Side-chain changes in a minibinder against a bacterial multidrug ABC transporter ATP-binding protein

A surface that mixes oily and charged groups poses a problem for a binder, because covering the first can also strip water from the second. The target here, a bacterial multidrug ABC transporter ATP-binding protein, presented such a site, with aromatic rings and leucines lying among arginines, lysines and carboxylates. All structures and binding effects described below were computed, and none was measured.

Target sequence: MNSHKDTDKAIEIQNLGREFGQLWAVRGVDLSVNKGEIFGLVGPDGAGKTTVMRMAAGVLLPSEGDILVNGYSVISDPETVKKKIGYMSQKFGLYGDLTVLENLRFYGDLYEIPRKNRDAAEDKLLGFSNLTPFKNRKAKDLSGGMKQKLGLACSLIHQPSVLLLDEPTNGVDPVSRRDFWKILHEMVKEGVTVFVSTSYLDEAERCERVGMMQEGRLTMCDNPRNLKKTVSGSILEIMSDDPGKTLQALKKKYGKMSSDIVSGMIRFRLPENSSPEKIENEMKDMGVAPMSINEARPTLEDVFVSQAMKADAQ

Starting binder, 65 residues with three helices: MTAEEEFQEDLKEFSPLDQKYIKKDRKKYKKMYRKFLKERGHKVKSEDDMNRLFSRVALQLVNFD

Each step applied one or two changes to the best design so far and was compared with that design.

1. E13Q and L61I together were predicted to be neutral. In the binder's first helix, Glu13 had formed a salt bridge with target Arg54, a backbone hydrogen bond to target Arg18 and a contact with target Phe20, whereas Gln13 only grazed them. In the third helix, Ile61 met target Leu110 and Tyr111 just as leucine had. The contacts did not explain why these losses were tolerated, and the starting design was retained.

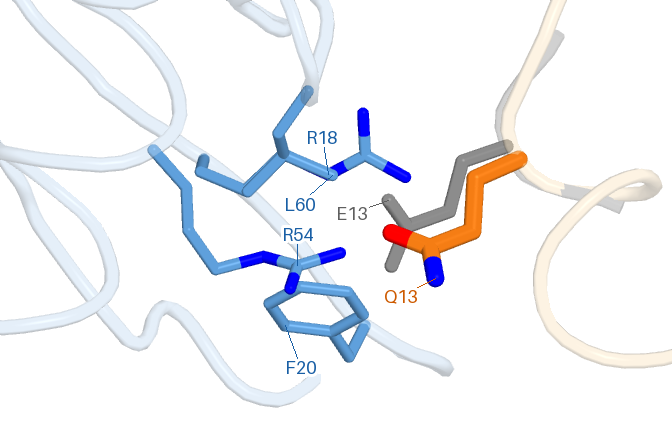
E13Q beside target Arg18, Phe20, Arg54 and Leu60, with the old binder laid onto the new pose, the old side chain gray, the new one orange and target residues blue. Throughout, dashed lines are the polar contacts of just the one model drawn; the text counts only contacts that most of the models share.

2. Y33F was predicted to improve binding greatly and was carried forward. At this position in the binder's second helix, either ring rested against target Tyr95, Leu98 and Phe106. Phenylalanine lacks only the hydroxyl of tyrosine, so the gain may have come from removing a polar group that was costly to bury in this hydrophobic patch.

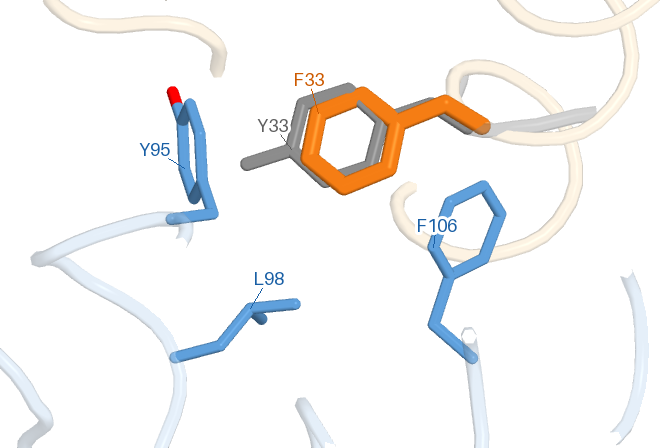
Y33F with target Tyr95, Leu98 and Phe106.

3. The pair F14Y and L53F was expected to enhance affinity, and both changes were kept. In the loop after the first helix, binder Tyr14 preserved the contact with target Leu60 and added a hydrogen bond to the backbone of target Val59. In the third helix, Phe53 covered target Gly93, Leu94 and Tyr95 as leucine had, and also reached Phe106 and Tyr107. Either the new bond or the wider aromatic packing could have been responsible.

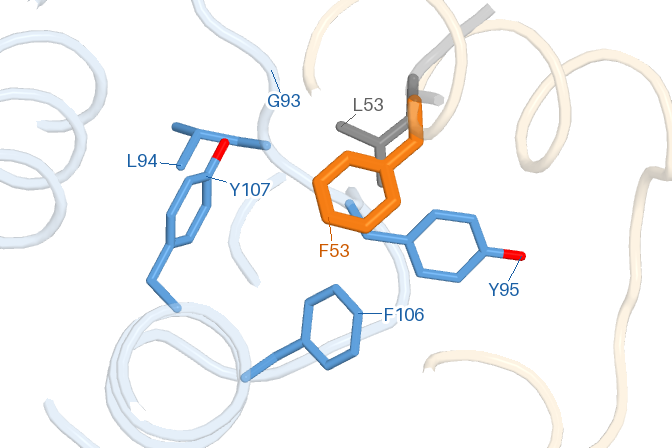
L53F with target Gly93, Leu94, Tyr95, Phe106 and Tyr107.

4. D18E was predicted to be beneficial and became part of the best design so far. Asp18, in the binder's second helix, had scarcely reached target Leu61. Glu18 lay against that residue, hydrogen-bonded to its backbone and formed a salt bridge with target Arg18. The extra methylene probably brought the carboxylate within range of these partners. Nearby, binder Tyr14 switched its hydrogen bond from target Val59 to Arg54.

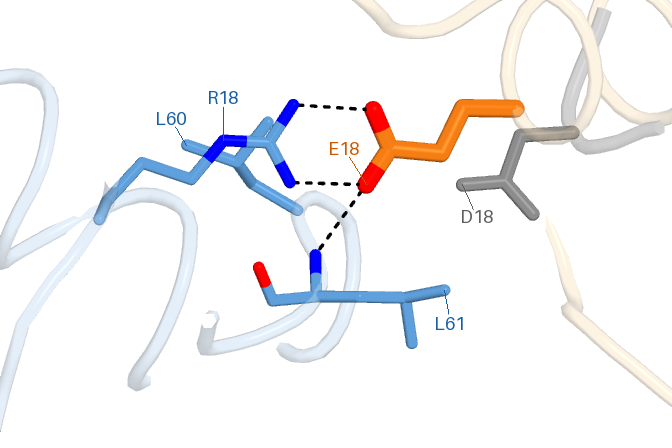
D18E with target Arg18, Leu60 and Leu61.

5. F33Y was predicted to impair binding and was discarded. The restored tyrosine touched the same target residues as phenylalanine, namely Tyr95, Leu98 and Phe106. As in step 2, the difference seemed to lie in placing a hydroxyl among largely nonpolar neighbours.

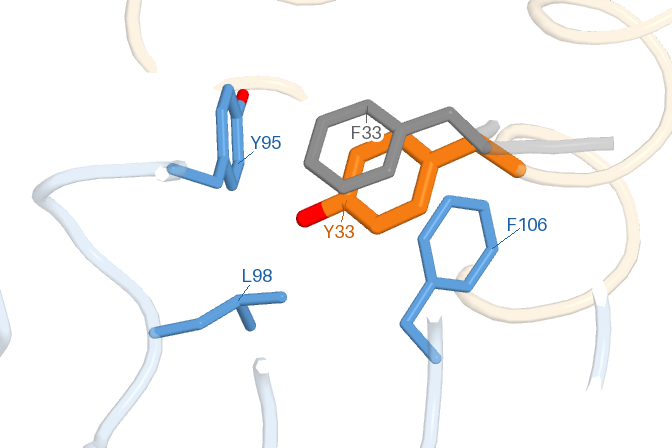
F33Y with target Tyr95, Leu98 and Phe106.

6. Combining Y14F with S15D was expected to leave affinity about the same, and neither loop change was kept. Binder Phe14 still leaned on target Arg54 and Leu60 but lost the hydrogen bond to Arg54. Binder Asp15 formed a salt bridge with target Arg18, which serine had only brushed. The Tyr14 hydroxyl may have been dispensable, or the new ion pair may have made up for its removal.

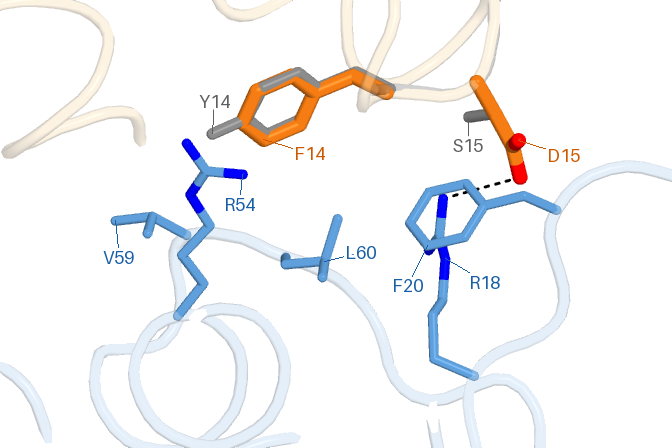
Y14F and S15D with target Arg18, Phe20, Arg54, Val59 and Leu60.

7. For R56Y, the predicted effect was neutral. Arg56, in the binder's third helix, lay against target Lys91 and Gly93, and tyrosine extended this contact to target Phe92. Removing a positive charge beside a lysine and adding a ring beside a phenylalanine brought no clear net gain, so arginine stayed.

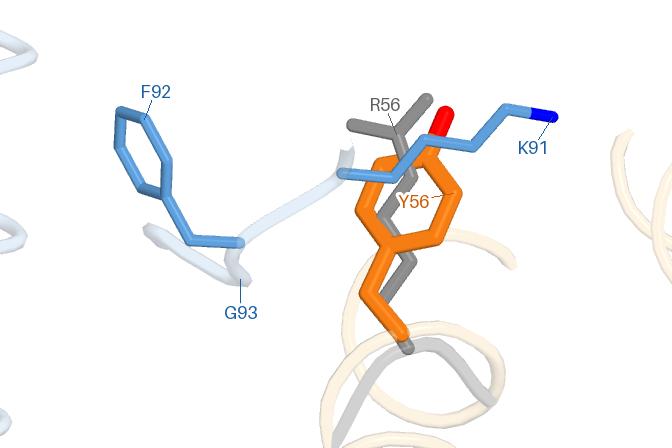
R56Y with target Lys91, Phe92 and Gly93.

8. F33L was predicted to be neutral and was not adopted. The smaller side chain kept contact with target Phe106 but lost Tyr95 and Leu98, while binder Leu37 came to rest on target Tyr95. An aromatic ring thus appeared unnecessary at position 33, perhaps because leucine kept the patch nonpolar and a neighbour supplied some of the missing packing.

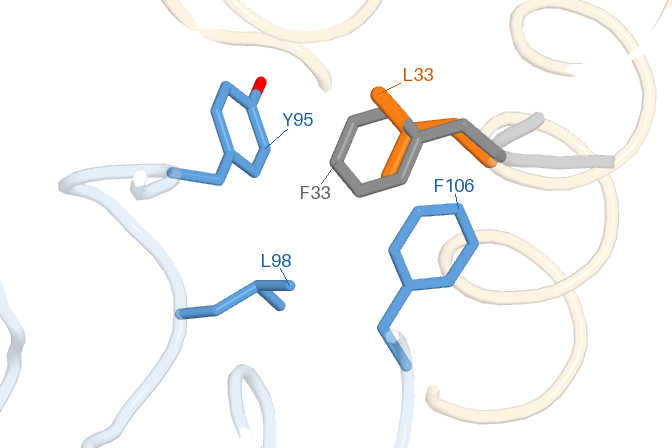
F33L with target Tyr95, Leu98 and Phe106.

9. F36L was expected to reduce affinity, so phenylalanine was retained. One helical turn beyond position 33, binder Phe36 had spanned target Leu98, Glu102, Arg105 and Phe106, of which leucine reached only Phe106. Binder Met32 also lost contact with target Phe106, and binder Phe53 with target Tyr107. The substitution tolerated in step 8 probably cost more here because no neighbour took over the surface that the broad ring had covered.

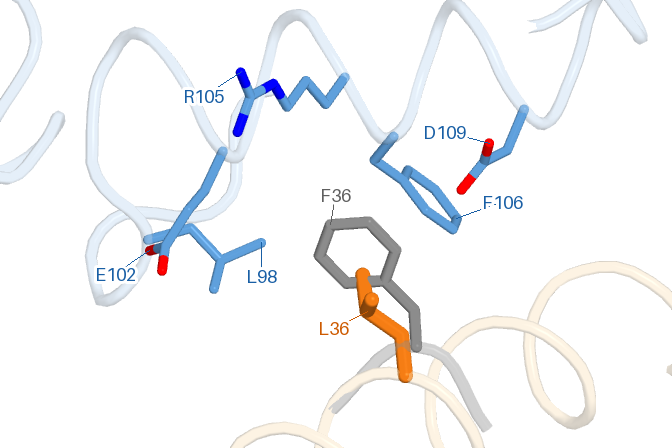
F36L with target Leu98, Glu102, Arg105, Phe106 and Asp109.

10. With L61M, predicted binding was essentially unchanged. Methionine in the binder's third helix sat against target Leu110 and Tyr111, as leucine did and as isoleucine had in step 1. This position seemed to accept nonpolar side chains of similar size regardless of branching, and the leucine remained.

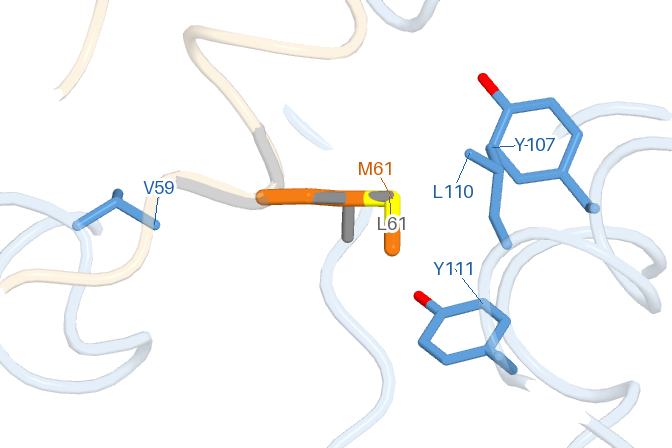
L61M with target Val59, Tyr107, Leu110 and Tyr111.

11. E18F was predicted to be strongly deleterious and was rejected. The new ring lay against target Leu60 and Leu61, but it could form neither the salt bridge with target Arg18 nor the hydrogen bond to the backbone of target Leu61. Binder Tyr14 also lost its hydrogen bond and packing with target Arg54. Nonpolar contact was apparently a poor substitute for these polar interactions.

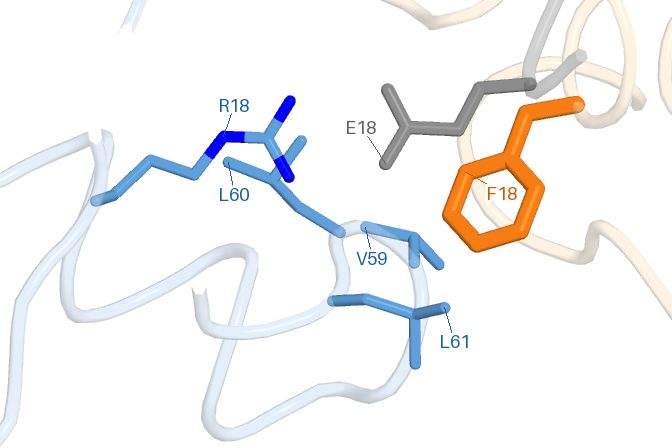
E18F with target Arg18, Val59, Leu60 and Leu61.

12. M32K was expected to have little effect on affinity. Met32, in the binder's second helix, had touched target Phe106, Asp109 and Leu110, and lysine exchanged those contacts for a salt bridge with target Glu112. The ion pair may have roughly balanced the lost packing, and methionine was kept.

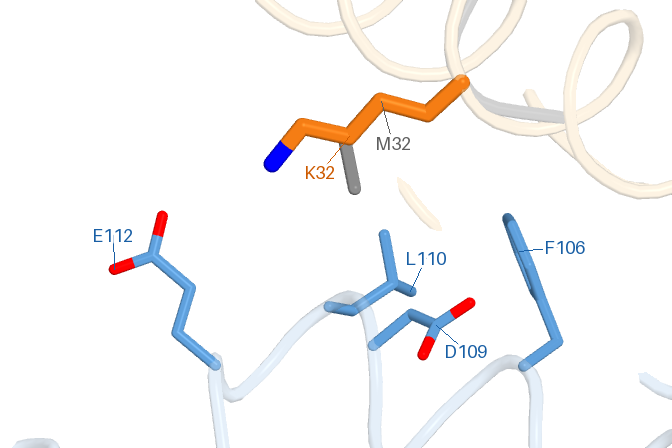
M32K with target Phe106, Asp109, Leu110 and Glu112.

13. The prediction for N63S was neutral. In the binder's C-terminal loop, Asn63 had made only glancing contact with target Lys82, whereas serine hydrogen-bonded to target Glu79. Such a bond may yield little when it merely replaces bonds to water. The change was not carried forward.

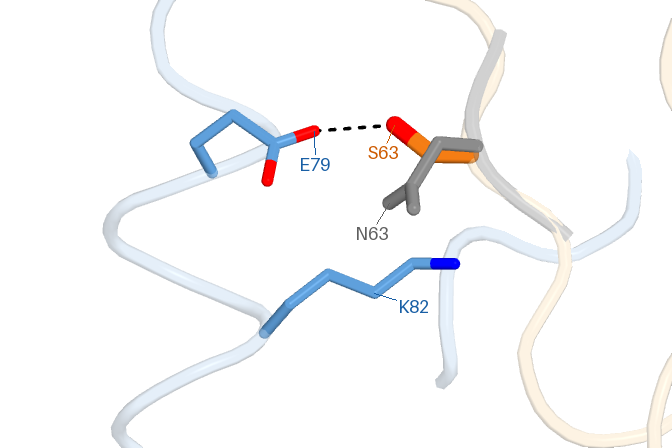
N63S with target Glu79 and Lys82.

14. Q60L was predicted neither to improve nor to impair binding. Gln60, in the binder's third helix, had hydrogen-bonded to target Ser89 and to the backbone of target Tyr87. Leucine gave up those bonds but preserved the packing against target Tyr87 and Phe92. The lower cost of removing water from leucine may have offset the loss, and glutamine stayed in place.

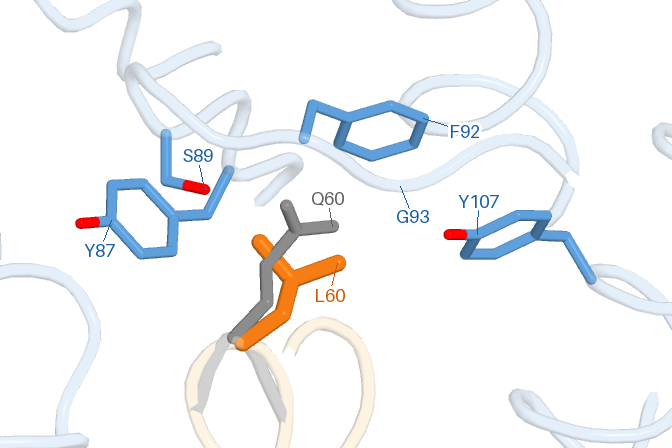
Q60L with target Tyr87, Ser89, Phe92, Gly93 and Tyr107.

15. F33E was predicted to be deleterious and was set aside. Glutamate touched only target Phe106, losing Tyr95 and Leu98, while binder Leu37 gained contact with target Tyr95. Leucine had produced the same local pattern without penalty in step 8, so the likely cause was the charge, held in a hydrophobic patch with no counterion.

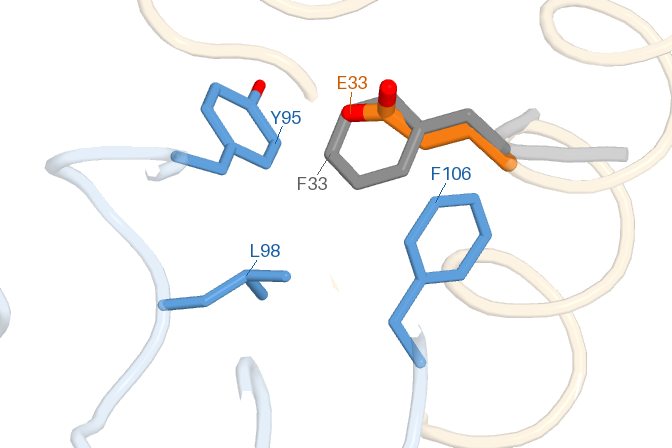
F33E with target Tyr95, Leu98 and Phe106.

16. Made together, F33L and N63S were predicted to be neutral, as each had been alone. Binder Leu33 again retained only target Phe106, with binder Leu37 meeting target Tyr95, and binder Ser63 again hydrogen-bonded to target Glu79. The two changes showed no sign of cooperating, and neither was kept.

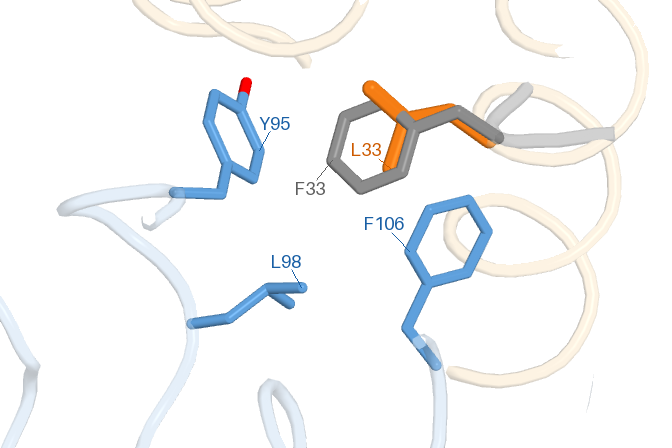
F33L with target Tyr95, Leu98 and Phe106.

17. H42Y with N63P was expected to leave affinity much as it was. In the loop between the binder's second and third helices, Tyr42 reproduced histidine's packing against target Leu98 and Glu102 and its hydrogen bond to Glu102. Binder Pro63 skimmed target Gly58 and Val59 instead of Lys82. Elsewhere, binder Val62 gained contact with target Gly58 and Pro78, while binder Tyr14 lost its hold on target Arg54. These shifts may have cancelled, and the best design so far stood.

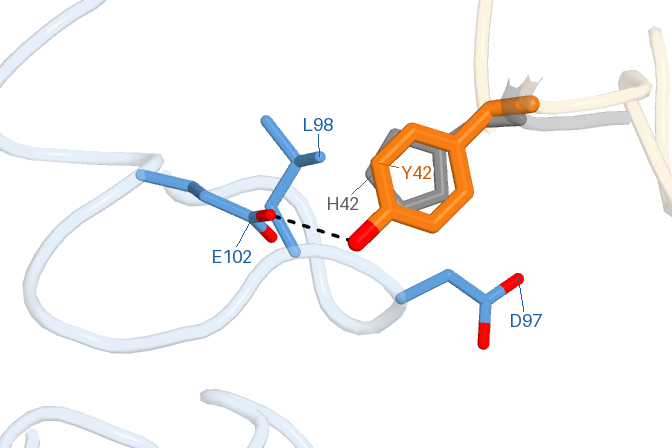
H42Y with target Asp97, Leu98 and Glu102.

The best design overall was the one from step 4, carrying F14Y, D18E, Y33F and L53F. It was predicted to bind far better than the starting design, and its interface was modelled with confidence.

Final binder sequence: MTAEEEFQEDLKEYSPLEQKYIKKDRKKYKKMFRKFLKERGHKVKSEDDMNRFFSRVALQLVNFD

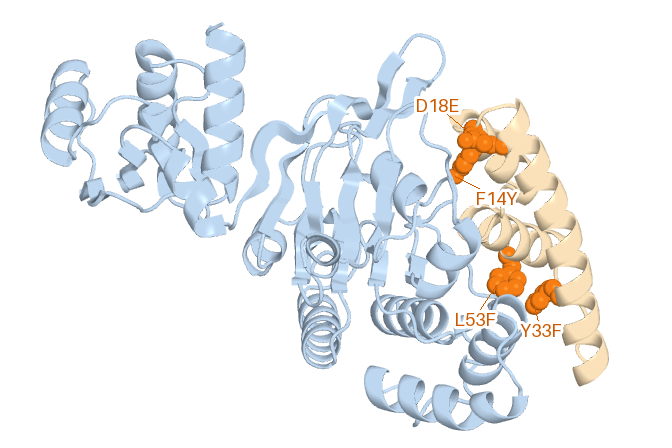
The whole final complex, with the target pale blue, the binder pale orange and the side chains that differ from the start shown as orange spheres.

Against this target, the predictions favored nonpolar coverage of the patch around target Tyr95, Leu98 and Phe106. Binder position 33 suited phenylalanine or leucine, whereas position 36 preferred the larger phenylalanine. Binder Phe53 extended this coverage to target Tyr107, although its benefit was never separated from that of Tyr14. Beside target Arg18, the predictions favored glutamate at binder position 18, apparently because it was long enough to reach both that arginine and the backbone of target Leu61.

Other contacts allowed more freedom. Binder position 61 accepted several medium-sized nonpolar side chains against target Leu110 and Tyr111, and the alternatives tried at binder positions 32, 42, 56, 60 and 63 made little predicted difference. The choices to avoid, according to the predictions, were tyrosine or glutamate at binder position 33, trimming the ring at position 36 to leucine, and shortening the acid at position 18 or, above all, replacing it with phenylalanine.